Scientist: A single tryptophan sits among the leucines and lysines of this site on 50S ribosomal protein L7/L12 from Candidatus Nesciobacter abundans.

The target sequence is: MLDKIIWRIFVNKKDILNSFSGLDSEEKKGTILEILNSLTLKESADIVTELKEAWGVSDAPVAQVQAQAADSENSGEAKEEKKDFELKLNEFPADKKAKVIKAIKSINASLGLGEIMGLVKDLPASLGTFPKDDANKHKAALEAEGAKVSLV

The starting minibinder, 94 residues long, is: SKKDKKDKKDKKKGNKKMKDAIIARIDILFLLAKRVKKLIKETNDKEEKDWVLLLIDDMKTILAQLEKLGGGDKELKKQFKKLRKYLDSLEKSV

The two are predicted to dock like this:
Amino acid sequence: MLDKIIWRIFVNKKDILNSFSGLDSEEKKGTILEILNSLTLKESADIVTELKEAWGVSDAPVAQVQAQAADSENSGEAKEEKKDFELKLNEFPADKKAKVIKAIKSINASLGLGEIMGLVKDLPASLGTFPKDDANKHKAALEAEGAKVSLV
Amino acid sequence: SKKDKKDKKDKKKGNKKMKDAIIARIDILFLLAKRVKKLIKETNDKEEKDWVLLLIDDMKTILAQLEKLGGGDKELKKQFKKLRKYLDSLEKSV
């Protein structure tokens, strides 16, 4: 039984974790739920984002081909100067916001929900660079939700 | 039989570590789902509802990975189904 001198102040985080580690499984779950119930919506979303990172969870991978324009010089053949295109979101209907955000998450899994929410508030915004076929596919998916999208 | 139990015990020891890790993550997702249920009651504004829907979608993404990791275990499959039904119900209630 360690000393319980009431005038000594421990760092709150360490004390909480020490007390928590002594709980059985059901007590731990109940405690976690009470802590979760004290969190805001944003804090709760941030925790889920951090859990995804900690557990190595990603959305569907976005196929990305490294576009090194290995310059064939300015030969001007098949009028195609770029192999990769930057996908830009220009605008979207406000009533489609959730669908557009989910589509962006599917296109670029490296973006967190908070990043995507900030991104769609500050348009036009880049969604990444993709090969022509993938860029067109992603553009069509966003446009199906009513978004205005451009390939640069 | 005695031999079957011994072999199953050794294999089960390795699988138990993986299974216990998946169960712990399922438990955390259930606790988060209970929080989301309360958040749904507290949200009135469309932007907050959009955040709640995105939060549920992120939890479904985590669940999908757990399903890939533990999909061969019959007990885990039951837990995955239960959690998925719960998340779908929450999504509909937003």

How do they meet?

Colleague: Every structure and outcome here is computed, and none is measured. That tryptophan, target Trp55, lies against binder Arg25 and Ile28 from helix 1 and Ile62 from helix 2. These helices also cover the target's hydrophobic Leu36, Leu41 and Val48, while binder Asp58 pairs with target Lys52 and Lys105.

Scientist: Compared with the start, does the binder variant Leu32Asp+Leu54Phe+Met59Gln+Ile62Met improve binding?

Colleague: No, predicted binding declines sharply. Binder Leu32 and Met59 originally cover target Val48, Leu54 meets target Ile101, and Ile62 meets target Trp55. The variant has no reliable placement. Putting polar groups against a hydrophobic patch may be costly, but no substitution is isolated.

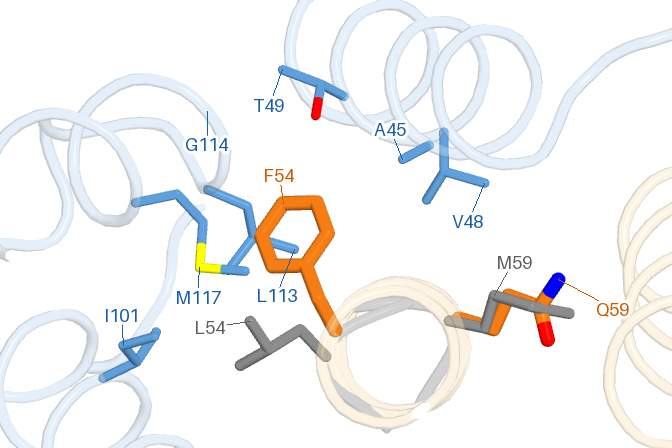
Leu54Phe and Met59Gln are overlaid on the earlier pose near target Val48 and Ile101, with old side chains gray, new ones orange and target residues blue. These views use one predicted model apiece and draw its polar contacts as dashes; the discussion ignores those that don't recur across predictions.

Scientist: If I drop Leu55Tyr, am I missing a better binder?

Colleague: No, it is predicted to bind far more weakly. Binder Leu55, in helix 2, nestles against target Ser44, Ala45 and Val48; tyrosine keeps only Ala45. Its ring is probably too bulky, and a new salt bridge from binder Asp50 to target Lys97 doesn't compensate.

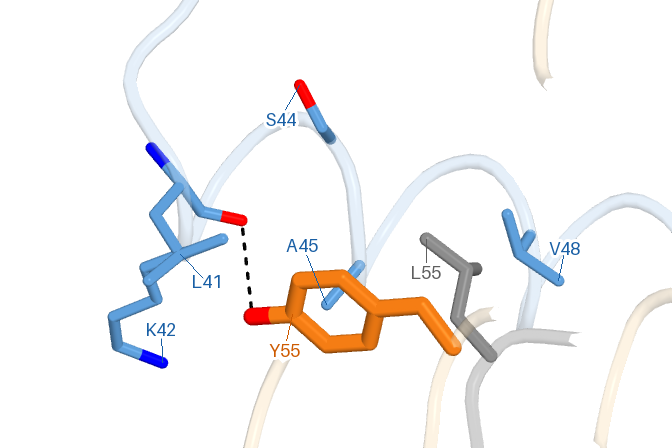
Leu55Tyr is shown beside target Ser44, Ala45 and Val48.

Scientist: Would Arg25Tyr+Asp27Leu+Asp57Gln+Asp58Val bind more weakly or more strongly than the running best?

Colleague: Much more weakly, by prediction, with no trustworthy docking. Binder Asp27 normally forms a salt bridge with target Lys29, and Asp58 with target Lys52 and Lys105, whereas Asp57 only grazes the target. Removing those charge pairs is a plausible cause, though Arg25 changes too.

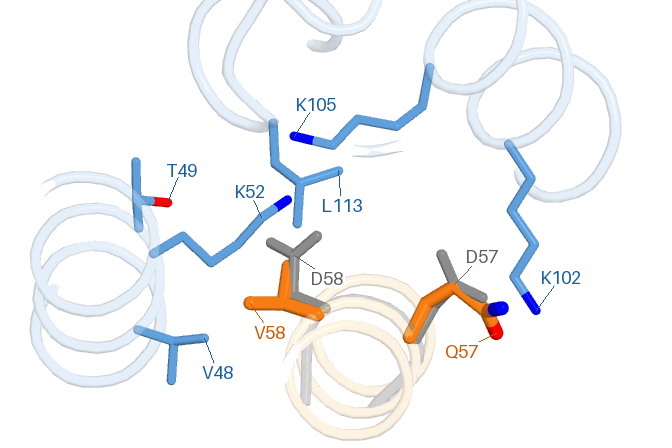
Asp58Val and Asp57Gln are overlaid on the earlier pose near target Lys52, Lys102 and Lys105.

Scientist: Sort Arg25Gln+Val52Ala+Leu55Ile+Glu91Tyr: stronger, weaker or no change?

Colleague: A far weaker predicted binder. Binder Gln25 and Ala52 keep their predecessors' partners, and Tyr91 in helix 3 hardly reaches the target. Binder Ile55 exchanges target Val48 for Leu41, and binder Met59 also loses Val48. Poorer coverage of that valine may contribute.

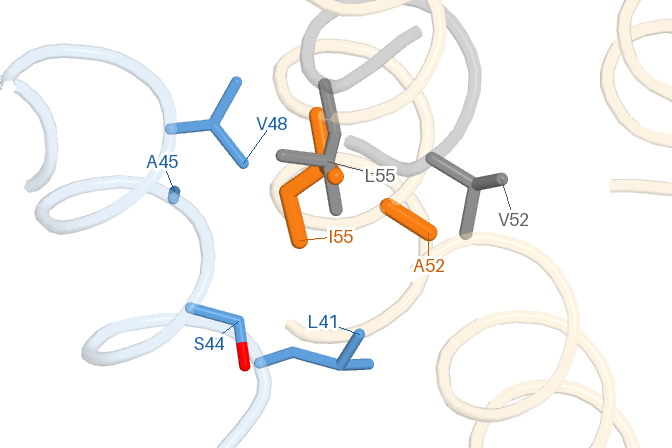
Leu55Ile and Val52Ala appear with target Leu41, Ala45 and Val48.

Scientist: Does Asp58Lys improve on the running best?

Colleague: No, modelled binding falls steeply, and the binder's position becomes uncertain. This helix 2 substitution puts a positive charge where aspartate bridges target Lys52 and Lys105. Attraction presumably turns into repulsion, outweighing any relief from removing an acid near target Asp59.

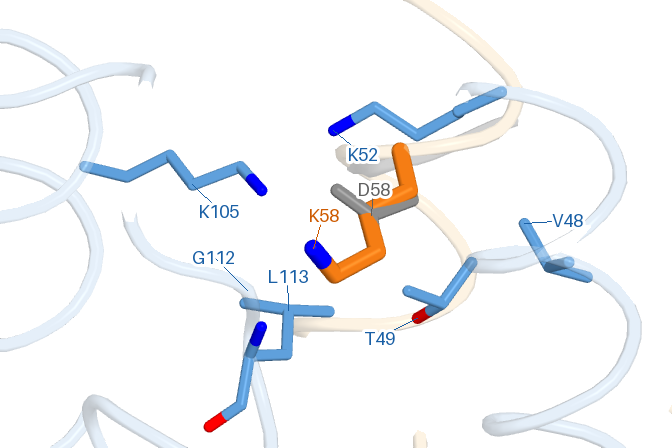
Asp58Lys is overlaid on the earlier pose beside target Lys52 and Lys105.

Scientist: Would leaving out Met59Leu mean missing a better binder?

Colleague: Yes, keep it; it is predicted to bind better and becomes the running best. Both side chains rest on target Val48 from helix 2, so the contacts don't explain the gain. Leucine is less flexible and may lose less freedom on packing.

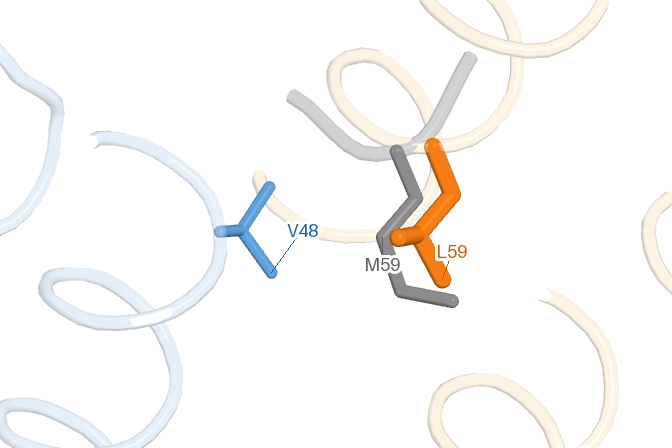
Met59Leu is shown against target Val48.

Scientist: With Leu59 carried forward, is Arg25Tyr+Glu47Asn+Leu55Ile weaker or stronger?

Colleague: Much weaker, the prediction says. Binder Tyr25 still meets target Trp55, but Asn47 loses glutamate's salt bridge and hydrogen bond to target Lys97. Binder Ile55 keeps target Ala45 and Val48 while losing Leu113, which leucine reaches in the running best. Either loss could matter.

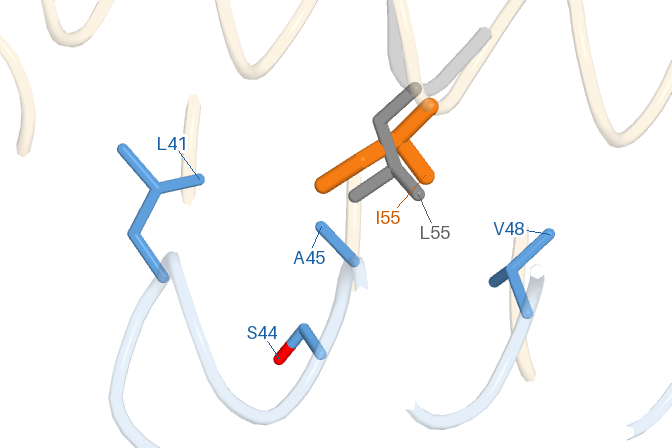
Leu55Ile appears near target Ala45 and Val48, with the old binder overlaid on the new pose.

Scientist: Which bin takes Arg25Glu+Lys34Tyr+Asp58Ser+Ile62Val: stronger, weaker or unchanged?

Colleague: Weaker, by a large predicted margin, with no dependable arrangement. Serine cannot reproduce binder Asp58's salt bridges. The other substitutions alter side chains lying on target Trp55 and Leu33, so the cause may be shared.

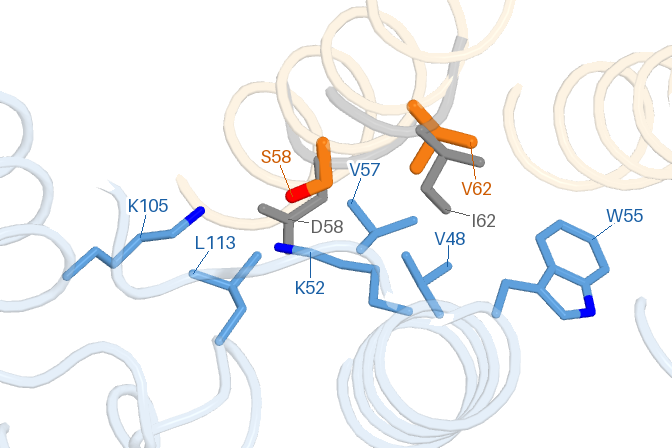
Asp58Ser and Ile62Val are overlaid on the earlier pose near target Lys52, Trp55 and Lys105.

Scientist: Is binding improved with Arg35Phe?

Colleague: No, it is predicted to decline greatly. From helix 1, binder Arg35 hydrogen-bonds to the backbone of target Leu36, Asn37 and Leu39. Phenylalanine touches target Leu36 and Ser44, but its ring cannot donate those bonds, which likely explains the decline. Binder Asp27 also loses its salt bridge to target Lys29.

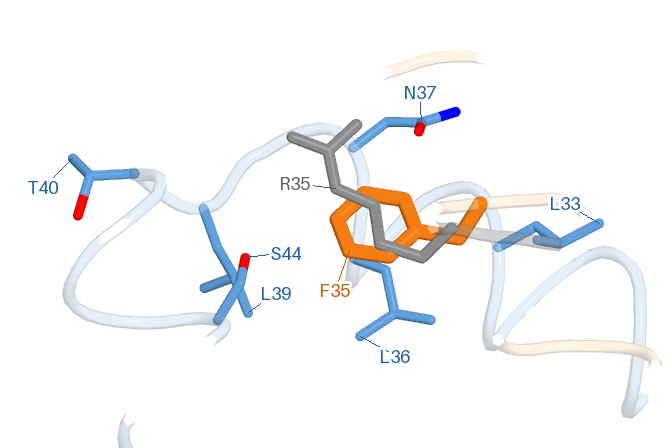
Arg35Phe is shown with target Leu36, Asn37, Leu39 and Ser44.

Scientist: I'm tempted to drop Arg35Lys+Leu54Glu+Leu55Glu. Would I lose a better binder?

Colleague: No, drop it; expected binding is far poorer, and no convincing complex emerges. Binder Leu54 and Leu55 normally share target Leu113, with Leu55 also covering target Ala45 and Val48. Burying two acids there is probably costly. The lysine's own effect can't be separated.

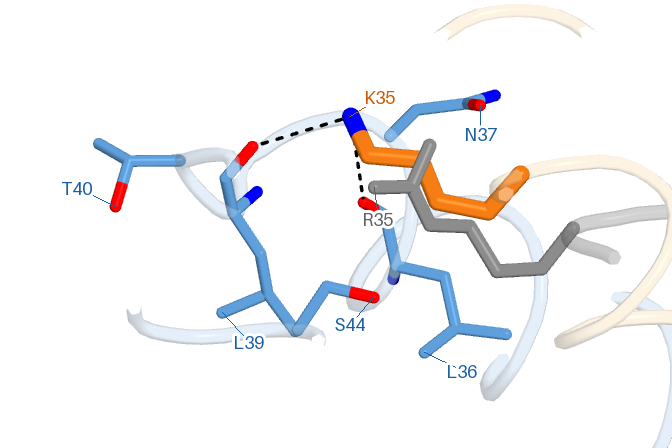
Arg35Lys appears beside target Leu36, Asn37 and Leu39.

Scientist: Would Leu39Ile+Glu48Val+Asp58Gln weaken or strengthen binding?

Colleague: Weaken it greatly, as modelled. Binder Ile39 stays on target Leu41, while binder Val48 now only brushes it. Binder Gln58 offers a hydrogen bond to target Lys52 in place of the salt bridges, suggesting that a neutral polar group is an inadequate replacement, though it isn't tested alone.

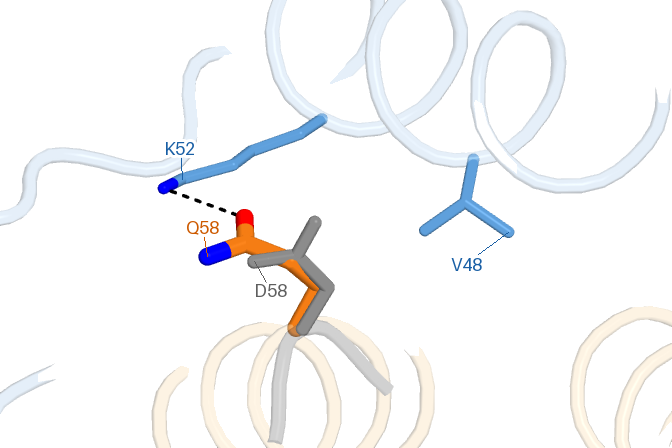
Asp58Gln appears near target Val48 and Lys52, with the old binder overlaid on the new pose.

Scientist: Classify Leu55Thr: stronger, weaker or no change?

Colleague: A weaker predicted binder. Threonine keeps target Val48 but gives up Ala45 and Leu113. Being shorter and polar, it probably underfills the space. New interactions from binder Asp58 to target Thr49 and Lys102 don't make up the difference.

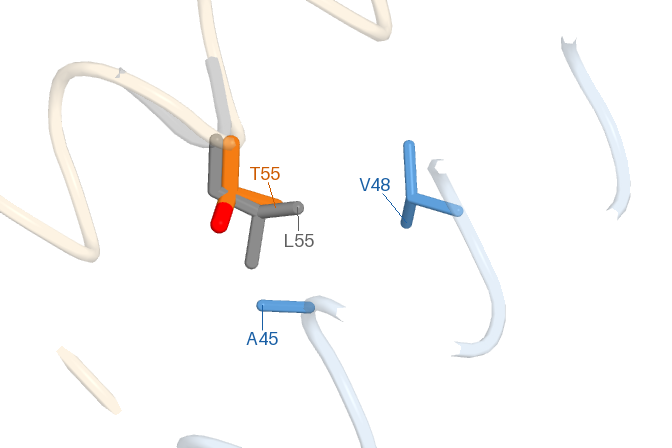
Leu55Thr appears near target Ala45 and Val48, with the old binder overlaid on the new pose.

Scientist: Does Lys34Gln+Arg35Gln+Leu39Phe bind better than the running best?

Colleague: No, computed binding declines. Along helix 1, Gln34 loses target Leu33, and Gln35 keeps backbone bonds to target Leu36 and Leu39 but lets go of Asn37. Binder Phe39 spreads from target Leu41 onto Thr40 and Ser44, so broader contact at one position needn't improve the whole.

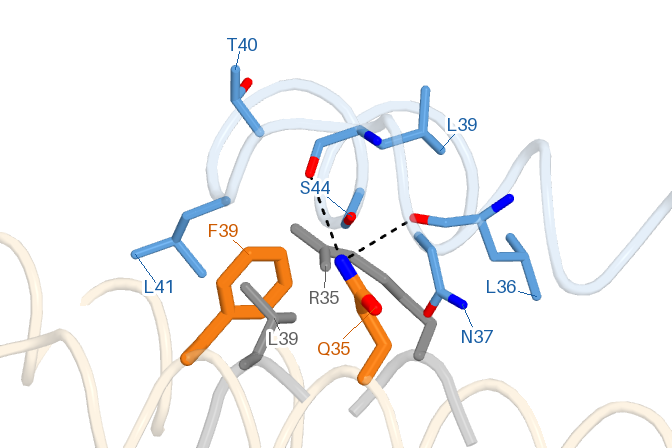
Arg35Gln and Leu39Phe are shown with target Leu36, Asn37, Leu41 and Ser44.

Scientist: Would discarding Lys38Asn+Trp51Ile+Tyr86Glu cost me a better binder?

Colleague: Yes, predicted binding improves, and all three join the running best. Binder Asn38 adds a hydrogen bond to target Asn37. In helix 2, Ile51 keeps tryptophan's contacts with target Leu41, Ile101, Leu113 and Met117, adds Ala98, and sheds Lys97, Ile116 and Val120. Binder Glu47 trades its salt bridge for bonds to the backbone of target Lys97 and Ala98, perhaps because the smaller isoleucine lets it settle there. Binder position 86 has no lasting contact either way. No single substitution can take the credit.

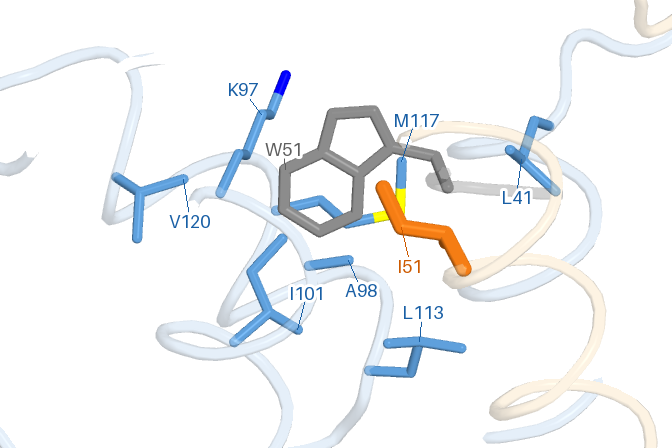
Trp51Ile is shown among target Leu41, Ala98, Ile101, Leu113 and Met117.

Scientist: On that background, is Leu54Ile weaker or stronger?

Colleague: Far weaker, by prediction. This helix 2 residue keeps target Leu113 but moves from Lys102 to Ala98 and Ile101, while binder Glu47 loses target Asp95 and its bond to the Lys97 backbone. Isoleucine branches closer to the backbone than leucine, which may disturb how the helix sits.

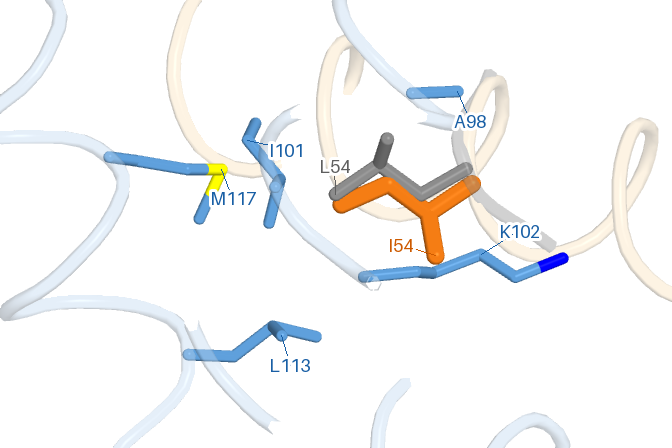
Leu54Ile appears near target Ala98, Ile101, Lys102 and Leu113, with the old binder overlaid on the new pose.

Scientist: Where does Leu31Asp+Glu47Ser+Asp58Gln belong: stronger, weaker or unchanged?

Colleague: Among the much weaker predicted binders, with its placement unresolved. Binder Leu31 ordinarily lies on target Lys29 and Ile32, Glu47 bonds to the target backbone, and Asp58 pairs with the target lysines. Disturbing all three regions is probably too much.

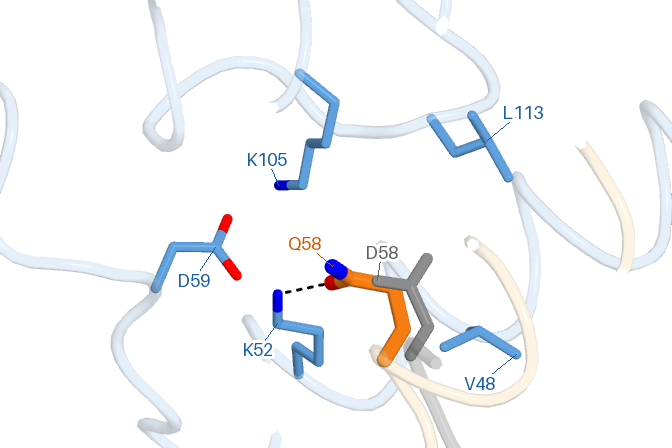
Asp58Gln is shown with target Lys52, Asp59 and Lys105.

Scientist: Does Leu39Met+Glu48Asp+Asp50Glu+Leu66Phe improve binding over the running best?

Colleague: Yes, modelled binding improves, and all four are carried forward. Binder Met39 and Asp48 stay on target Leu41, and Glu50 on target Ala98. In helix 2, Phe66 reaches target Trp55, where leucine makes no consistent contact. That aromatic packing is a plausible contributor, though not isolated, and the gain comes despite binder Arg35 losing a hydrogen bond to target Ser44.

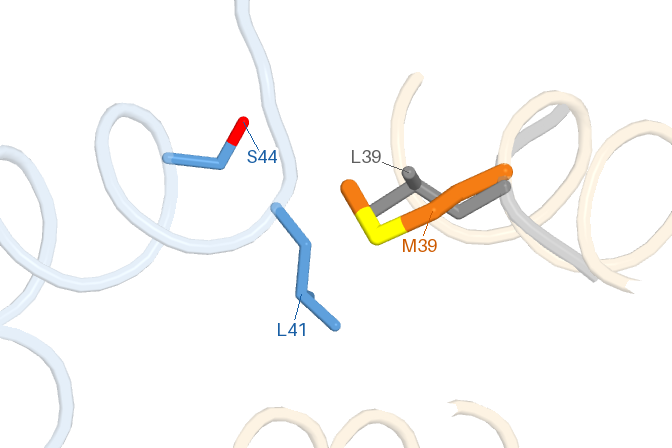
Leu39Met appears beside target Leu41 and Ser44.

Scientist: If I omit Lys34Glu+Arg35Lys+Gln65Arg, do I miss a better binder?

Colleague: No, it is predicted to bind about the same, so the running best stands. Binder Glu34 still rests on target Leu33, and Lys35 preserves the backbone bonds to target Leu36 and Leu39, suggesting that lysine can stand in for arginine. Binder Arg65 adds a bond to the backbone of target Gly56, with no net gain for the variant.

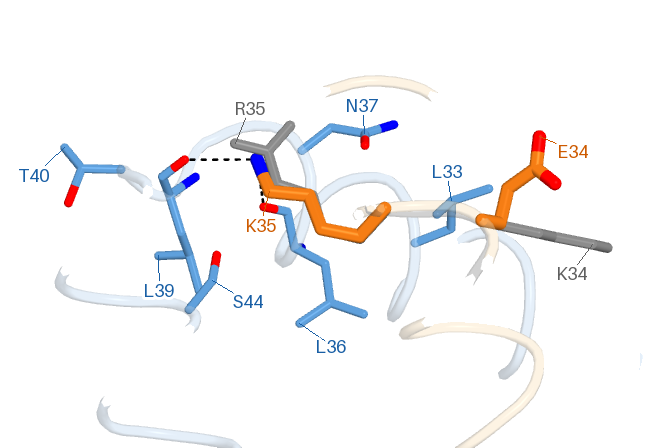
Arg35Lys and Lys34Glu are shown with target Leu33, Leu36, Asn37 and Leu39.

Scientist: Which design is best overall?

Colleague: The one carrying Lys38Asn+Leu39Met+Glu48Asp+Asp50Glu+Trp51Ile+Met59Leu+Leu66Phe+Tyr86Glu. It is predicted to bind far better than the start, with a confidently modelled interface.

Its sequence is: SKKDKKDKKDKKKGNKKMKDAIIARIDILFLLAKRVKNMIKETNDKEDKEIVLLLIDDLKTILAQFEKLGGGDKELKKQFKKLRKELDSLEKSV

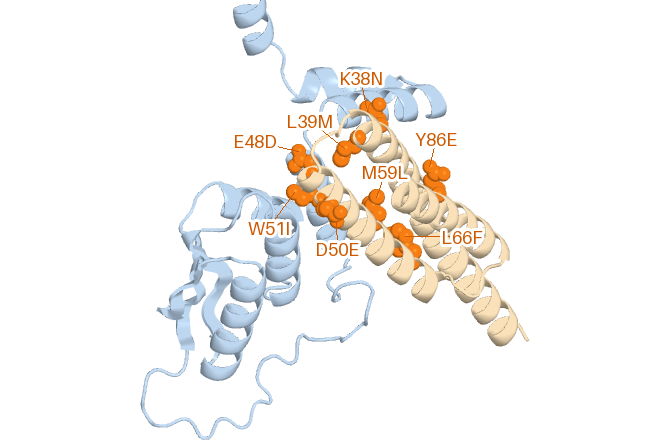
The final complex has the target in pale blue and the binder in pale orange, with side chains that differ from the start as orange spheres.

Scientist: So what does this target want from a binder?

Colleague: The predictions favor a closely fitted aliphatic core: binder leucines at 32, 55 and 59 around target Val48, and another at 54 against target Leu113. They also favor designs with binder Ile51 spanning target Leu41 and Ile101, and binder Phe66 joining Ile28 and Ile62 on target Trp55, although both substitutions come only in combinations.

Around that core, they favor aspartate at binder 58 for target Lys52 and Lys105, arginine or lysine at binder 35 for the backbone of target Leu36 and Leu39, and, less certainly, glutamate at binder 47 for the backbone of target Lys97 and Ala98. On the binder, they argue against reversing or probably even neutralizing the charge at 58, phenylalanine at 35, isoleucine at 54, tyrosine or threonine at 55, and acids in place of the interface leucines.